Student: The target is a BLUF domain-containing protein from Stenotrophomonas.

Target sequence: MPVLAMAFLSTAVQPWNPSHLDALVDEAAAFNREVGVTGVLLFDGIHFLQYLEGPAAGLDVAFARVQRSPHHMGPQELGRGRPGGRLVPDWPMRWLLADPTQLRRVVNADWSDDATADGGRPSAGEAIGLLQAYLKPFVSPPNRT

Starting minibinder: MKTLKELAEEMKEAAEKKDYEKIFELQIELIKLVRDNSEELKREVFDVMFPFQPVFFEAEKQL

Predicted complex (target, then binder):
């Protein structure tokens, strides 16, 4: 099945501790497994950037769930893209601390590559490329054979 | 490389001075500490960042 991706930005309206994030992520992970979605939640001290990937129907249901959640304010969809493969295939959801400069770059990046891009070739866009580069050390374990 | 305790003390001083450029730099250094060492540090770094979340918010508005 084709893998689609989306990201959205929201703001922490109250201080969060790690246990609150653990509980939030565990709930999201359980839901995401049911709909074939994997993803990551990035937190820079102020903002949450959530990246989701999977089949289109799964993403739509997962995003609707996030929009109804009372745990964060005003999620804004940044865009959708085709990453060509999963960036975090082993993570139904996981939280990480993220560099605010990197989050700003993703927020300002282009999700759709080019309106004139041809054919059935997936286009990851600038934003997905930035996320992939940032996530690589966390998803590529050091003991590779 | 600065320790987590050293970064926390610098952050407190920068917040008192309203040195928003320094606050932003220290926020980045705190997060890099997690990336450079192990995911195990993310809870400790988060605990340091927790009391400064309003300060980070204020710094973002200024920069």

All structures and binding outcomes here are computed predictions, not laboratory measurements.

The first trial is R43N. The binder's Arg43 rests against target Pro18 and forms a salt bridge with Asp22. Would ordering this variant give me a better binder?

Tutor: No, a worse one is predicted, with no reliable placement on the target. Asparagine is short and neutral, so losing the salt bridge is a likely cause.

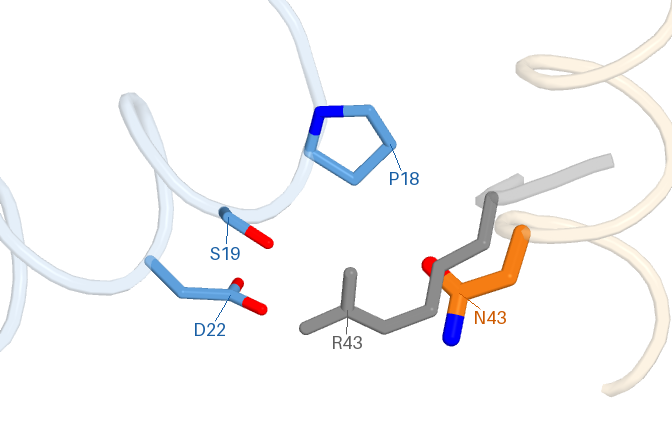
R43N near target Pro18 and Asp22, with the old side chain in gray, the new one in orange and target residues in blue. Here and below, any dashes link polar atoms that lie close in one sampled model; the description keeps to bonds found in a majority of the models.

Student: Binder Phe46 sits among target Trp16, Asn17, Pro18, Leu21, Phe43, Trp95 and Leu97, while binder Gln53 touches target Pro15 and Phe43. Is F46W/Q53R predicted to bind more strongly?

Tutor: No, it appears to bind more weakly, and its position is uncertain. Tryptophan may crowd this largely hydrophobic pocket, or arginine's charge may suit its nonpolar neighbors poorly.

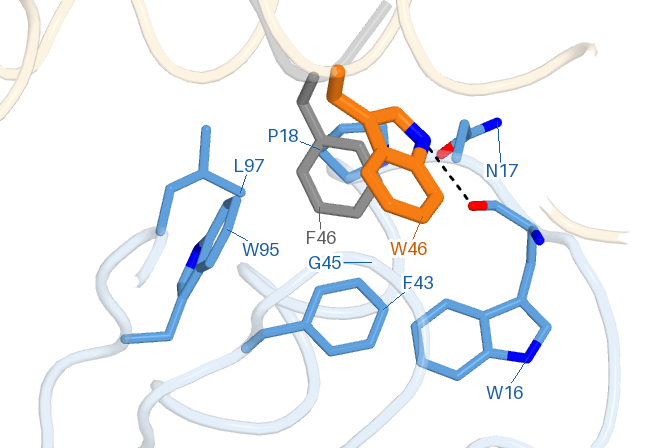
F46W among target Trp16, Phe43, Trp95 and Leu97.

Student: Q53L/F57L changes Gln53 again, along with the binder's Phe57, which leans on target Ile46. Weaker or stronger?

Tutor: Weaker, by prediction, with no clear binding arrangement. Glutamine's polar tip or phenylalanine's broad ring may be missed, but the trial cannot separate them.

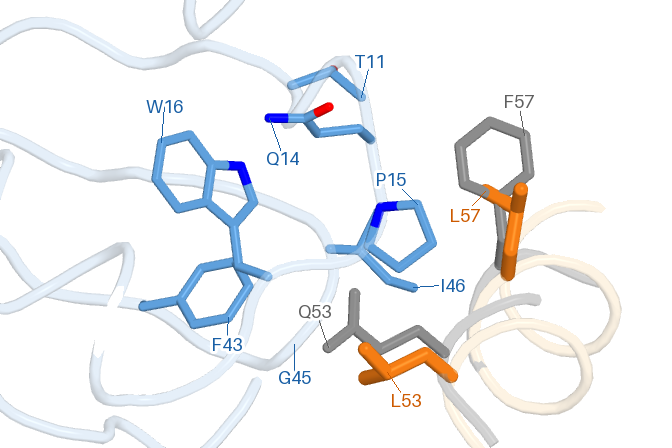
Q53L/F57L beside target Pro15, Phe43 and Ile46.

Student: Binder Ile28 touches target Pro100. Does I28Y gain or lose affinity?

Tutor: It loses predicted affinity and has no dependable fit. Tyrosine may be too bulky where the binder's second helix meets that proline.

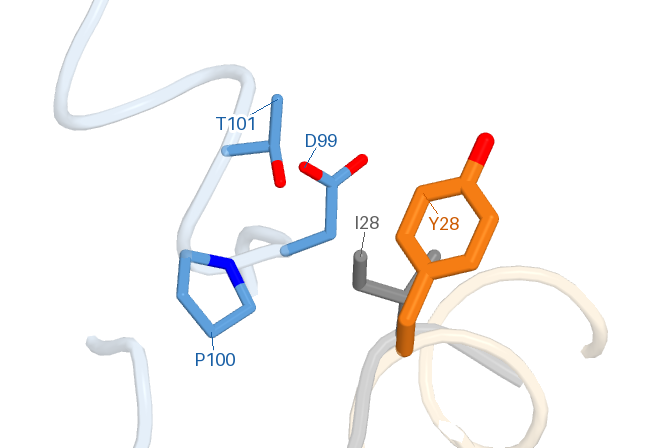
I28Y near target Asp99, Pro100 and Thr101.

Student: Binder Glu39 forms a salt bridge with target Arg94. Binder Lys42 lies near that same arginine, touches target Trp95 and Leu97, and hydrogen-bonds to the Trp95 backbone. Is E39F/K42V going to bind worse?

Tutor: Yes, it is expected to, and its contacts are unresolved. Giving up the salt bridge and hydrogen bond may outweigh any relief from separating like charges.

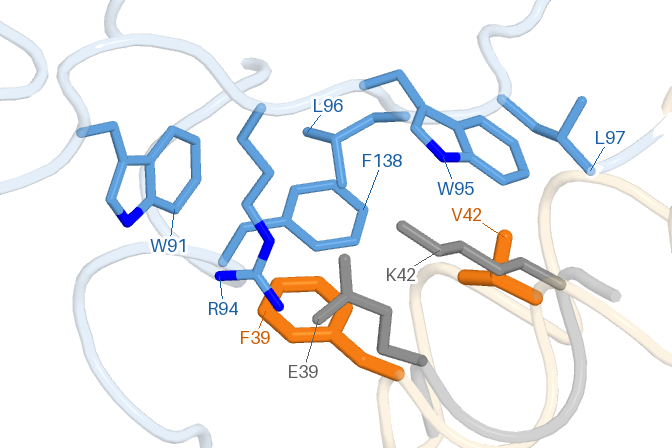
E39F/K42V beside target Arg94, Trp95 and Leu97.

Student: Binder Phe50 lies against target Pro15 and Trp16, a helical turn from binder Gln53. Would F50L/Q53V give me a better binder?

Tutor: No, the prediction is a worse binder that settles nowhere convincingly. Smaller side chains may cover the surface around target Pro15 less well.

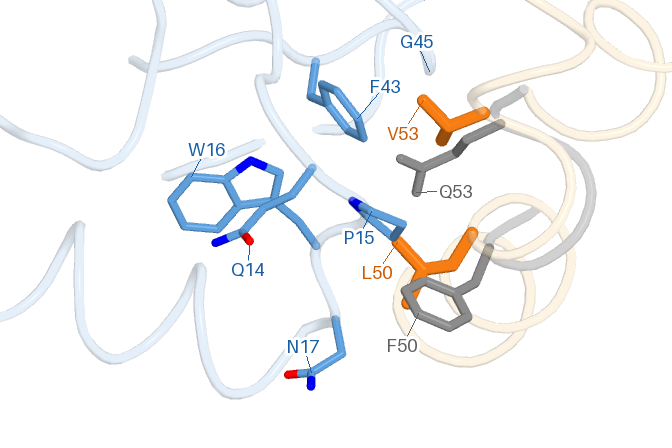
F50L/Q53V near target Pro15, Trp16 and Phe43.

Student: Binder Glu60 contacts target Ile46. Is E60Q predicted to bind more strongly?

Tutor: No, more weakly, with no trustworthy placement. Glutamine keeps the shape and drops the charge, but contact with an isoleucine doesn't explain why that matters. The starting sequence remains the working design.

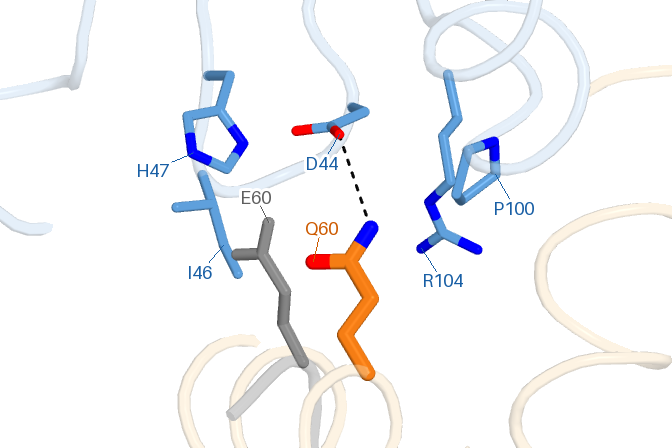
E60Q near target Ile46, His47 and Arg104.

Student: K42Q replaces only the binder lysine that sits by target Arg94, Trp95 and Leu97. Weaker or stronger?

Tutor: Much stronger in the prediction, so K42Q enters the working design. Gln42 lies along target Trp95 and Leu96 and hydrogen-bonds to the Leu97 backbone. It probably relieves repulsion from Arg94 while offering an amide suited to the target strand.

Elsewhere, binder Asn37 gains a hydrogen bond to target Arg94, and binder Ile28 and Val34 reach target Thr101 and Phe138, respectively. Binder Arg43 loses touch with target Pro18.

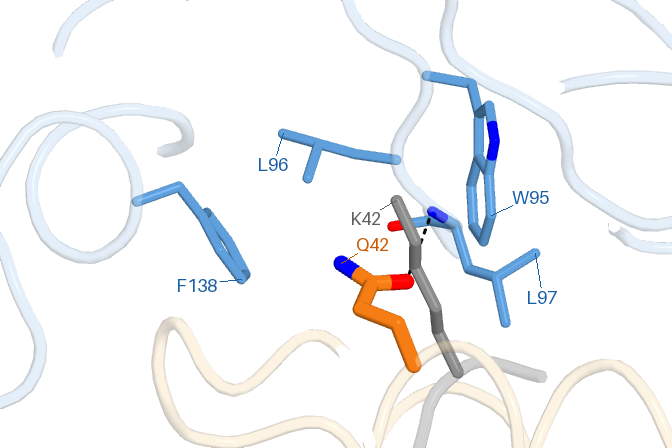
K42Q alongside target Trp95, Leu96 and Leu97.

Student: F46L/D47N changes the binder's pocket residue Phe46 and its neighbor Asp47, which touches target Pro18. Does it gain or lose affinity against the new working design?

Tutor: It gains predicted affinity, and both substitutions are carried forward. Leu46 keeps the pocket contacts except target Trp16, and Asn47 still touches Pro18. Binder Arg43 regains Pro18, binder Phe50 reaches target His20, and binder Met49 shifts from target Phe43 and Gly45 to Leu97. Leucine may fit more comfortably, or removing a negative charge may help on a face bearing target Asp22. Neither is tested alone.

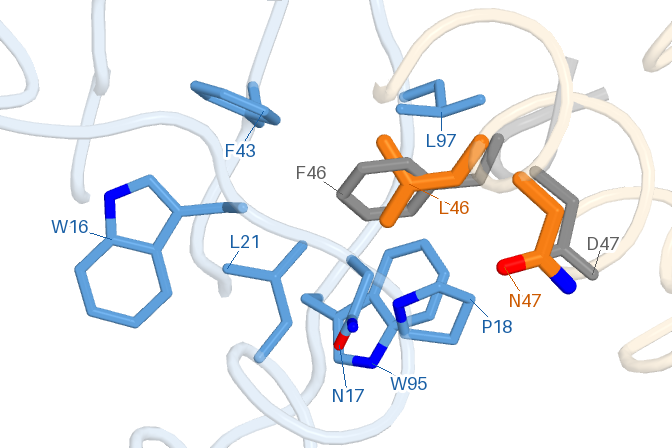
F46L/D47N among target Pro18, Leu21, Phe43 and Trp95.

Student: Binder Ile31 meets target Asp44, Leu97, Ala98 and Asp99, while binder Phe50 now covers target Pro15, Trp16, Asn17 and His20. Is I31V/F50Y going to bind worse?

Tutor: Yes, worse as modelled. Tyr50 keeps the same neighbors, but Val31 no longer reaches target Asp44. That gap could explain the loss, though the added hydroxyl might contribute.

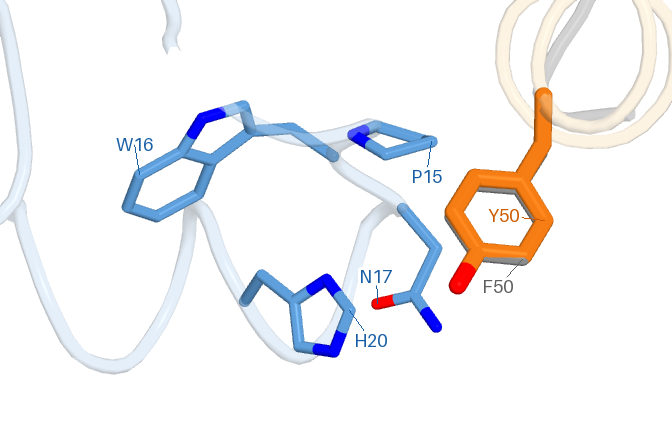
F50Y against target Pro15, Trp16, Asn17 and His20.

Student: Binder Gln42 touches target Trp95 and Leu96 and bonds to the Leu97 backbone. Would ordering Q42V give me a better binder?

Tutor: No, a far worse one is predicted. Valine touches Trp95 and Leu97, but its side chain cannot hydrogen-bond, and the binder's loop loosens around target Phe138. Since valine is also neutral, glutamine's advantage probably goes beyond removing lysine's charge.

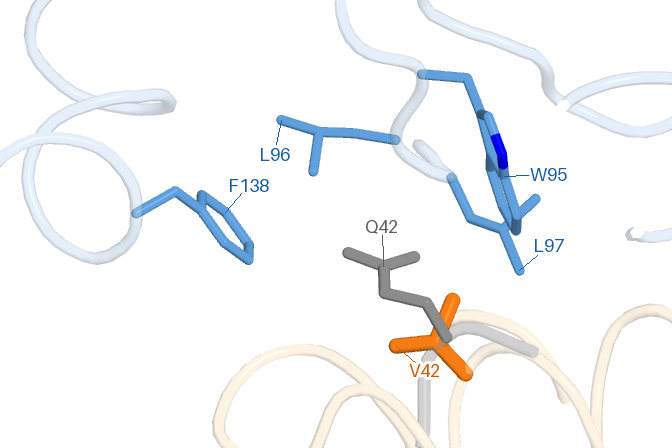
Q42V near target Trp95, Leu97 and Phe138.

Student: Binder Ile31 and Val45 both contact target Leu97. Is I31L/V45A predicted to bind more strongly?

Tutor: No, it appears to bind far more weakly. Leu31 keeps isoleucine's partners, while Ala45 only grazes Leu97. Binder Arg35 gains a salt bridge to target Asp99, but binder Asn37 loses its bond to target Arg94. Poorer coverage of Leu97 is a plausible cause, although leucine's different branching could also matter.

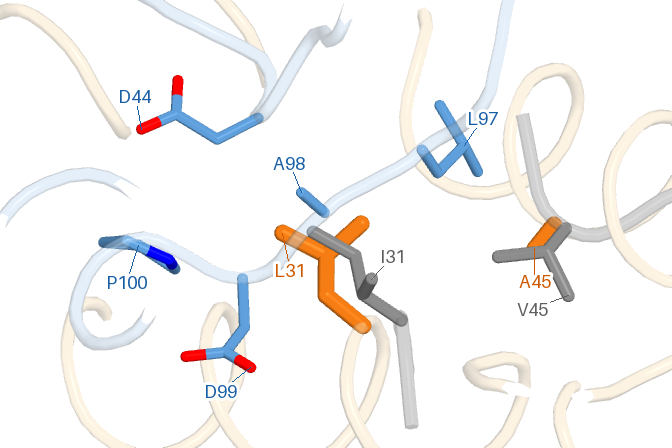
I31L/V45A around target Asp44, Leu97 and Asp99.

Student: Binder Arg43 pairs with target Asp22 and touches Pro18 and Trp95, and binder Asn47 also touches Pro18. Weaker or stronger with R43Y/N47D?

Tutor: Weaker, the prediction says. Both positions keep their neighbors, but Tyr43 offers Asp22 a hydrogen bond in place of the salt bridge, and binder Asn37 loses its bonds to target Arg94 and Phe138. Both substitutions make the binder more negative, which may be unfavorable near Asp22.

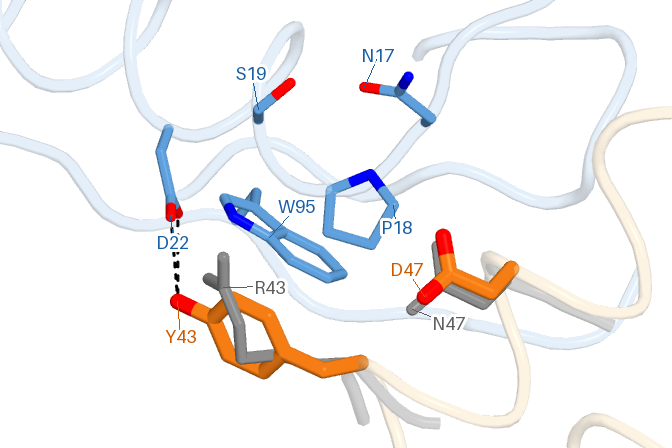
R43Y/N47D near target Pro18, Asp22 and Trp95.

Student: R43Q/N47D replaces the same binder pair by target Pro18 and Asp22. Does it gain or lose affinity?

Tutor: It loses a great deal of computed affinity. Gln43 and Asp47 hardly reach the target. With N47D common to both trials, tyrosine seems the less damaging replacement, perhaps because its ring preserves some of arginine's packing.

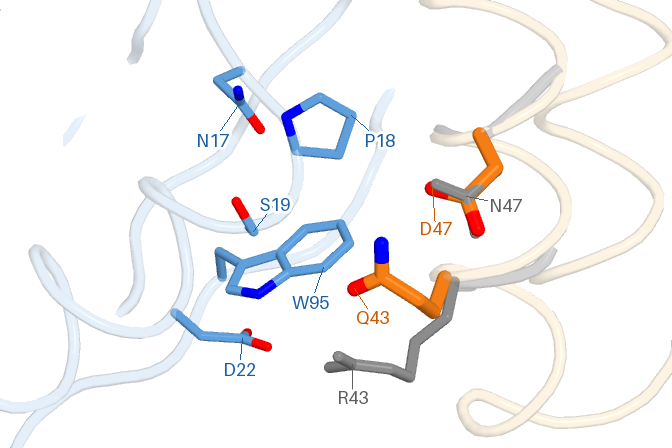
R43Q/N47D near target Pro18, Asp22 and Trp95.

Student: Binder Leu46 nestles among target Asn17, Pro18, Leu21, Phe43, Trp95 and Leu97. Is L46Q going to bind worse?

Tutor: Yes, far worse by prediction. Gln46 keeps most of those contacts and adds a hydrogen bond to the target's Trp16 backbone. That probably cannot repay the cost of stripping water from an amide in a hydrophobic pocket.

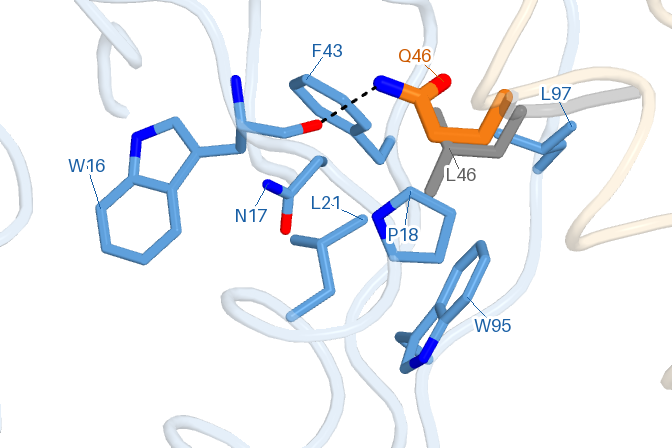
L46Q among target Trp16, Leu21, Phe43 and Trp95.

Student: Asn37, in the binder's loop, hydrogen-bonds to target Arg94 and the Phe138 backbone, and also rests against Phe138. I31V/N37G changes it along with the isoleucine by target Asp44. Would that give me a better binder?

Tutor: No, a much worse one is expected. Gly37 makes no lasting contact, Val31 misses Asp44, and binder Val34 leaves Phe138. Glycine lacks the bonding side chain and may also make the loop too flexible.

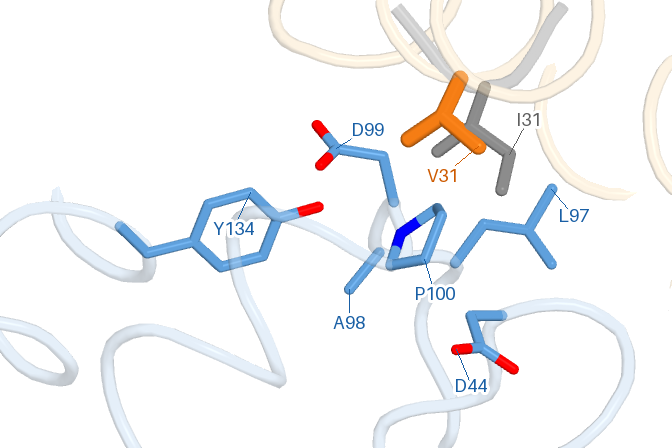
I31V near target Asp44, Leu97 and Asp99.

Student: Is I31V alone, shortening that same side chain by target Asp44, predicted to bind more strongly?

Tutor: No, more weakly. The Asp44 contact disappears again, a likely cause, even though binder Asn37 gains contacts with target Ser140 and Pro142. So I31V could account for the decline with F50Y, while N37G probably explains why the previous trial falls further.

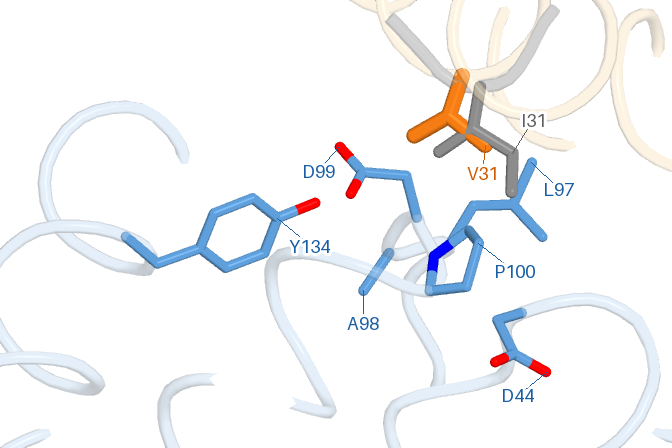
I31V beside target Asp44, Leu97, Ala98 and Asp99.

Student: Binder Gln42 bonds to the backbone of target Leu97. Binder Gln53 now bonds to that of target Trp16 and touches Pro15, Trp16, Phe43 and Gly45. Weaker or stronger with Q42L/Q53N?

Tutor: Far weaker as modelled, with no credible bound arrangement. Leucine has no amide and asparagine has less reach, so both backbone bonds may be lost, though their shares are unknown.

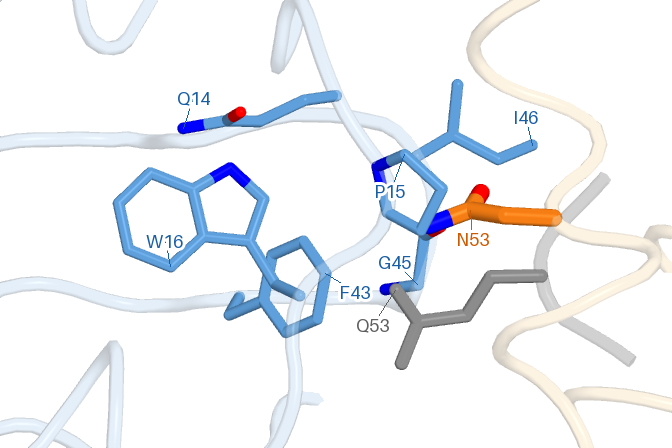
Q53N near target Pro15, Trp16, Phe43 and Gly45.

Student: Does I31Y gain or lose affinity, putting a ring where binder Ile31 meets target Asp44, Leu97, Ala98 and Asp99?

Tutor: It loses predicted affinity by a wide margin. Tyr31 keeps those partners, reaches target Pro100 and hydrogen-bonds to the Asp44 and Gly45 backbones. However, binder Ile28, Val34 and Met49 lose target Asp99, Phe138 and Leu97, respectively. The ring may wedge the surrounding surfaces apart.

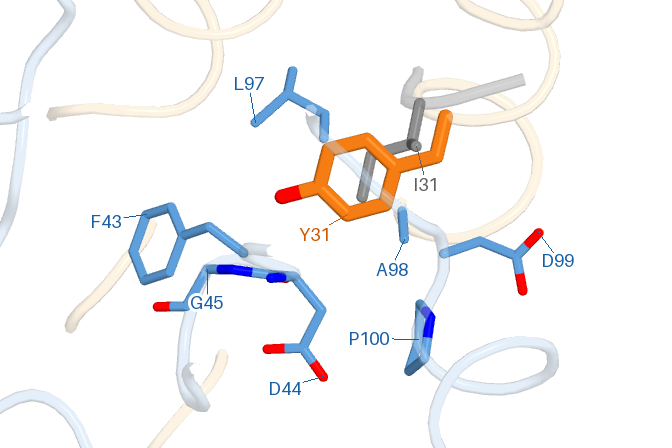
I31Y among target Asp44, Gly45, Leu97 and Pro100.

Student: Which design comes out best overall?

Tutor: The one carrying K42Q/F46L/D47N, which is predicted to bind far better than the start and has a confidently modelled interface.

Final sequence: MKTLKELAEEMKEAAEKKDYEKIFELQIELIKLVRDNSEELQREVLNVMFPFQPVFFEAEKQL

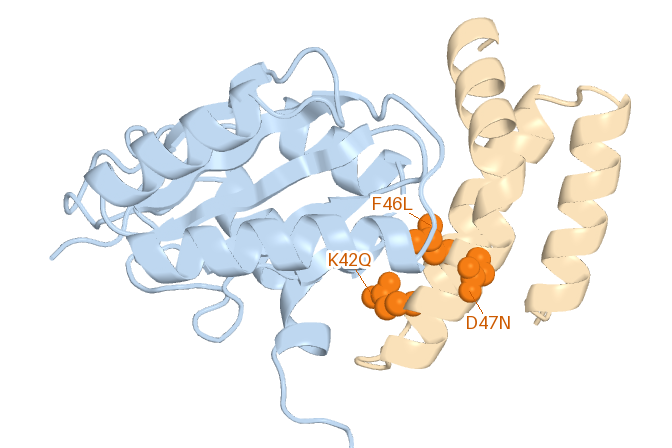
The whole final complex, with the target in pale blue, the binder in pale orange and the K42Q/F46L/D47N side chains as orange spheres.

Student: What does this target want from a binder?

Tutor: The predictions favor a closely fitted hydrophobic center. Binder Leu46 fills the pocket lined by target Leu21, Phe43, Trp95 and Leu97, while binder Ile31 and Val45 also cover Leu97. Around that center, they favor polar binder residues with the reach to meet specific target partners: Gln42 for the Leu97 backbone, Arg43 for Asp22, and Asn37 for Arg94 and Phe138. Binder Ile28 and Glu60 are worth keeping too. Support for its Glu39, Val45, Asn47, Phe50, Gln53 and Phe57 is less direct, since they change only in combinations.

On the binder, the predictions disfavor lysine or valine at 42, a polar residue at 46, loss of arginine at 43, tyrosine at 28 or 31, and trimming at 31 or 37. An extra hydrogen bond seems a poor trade when it buries a polar group or disturbs neighboring contacts.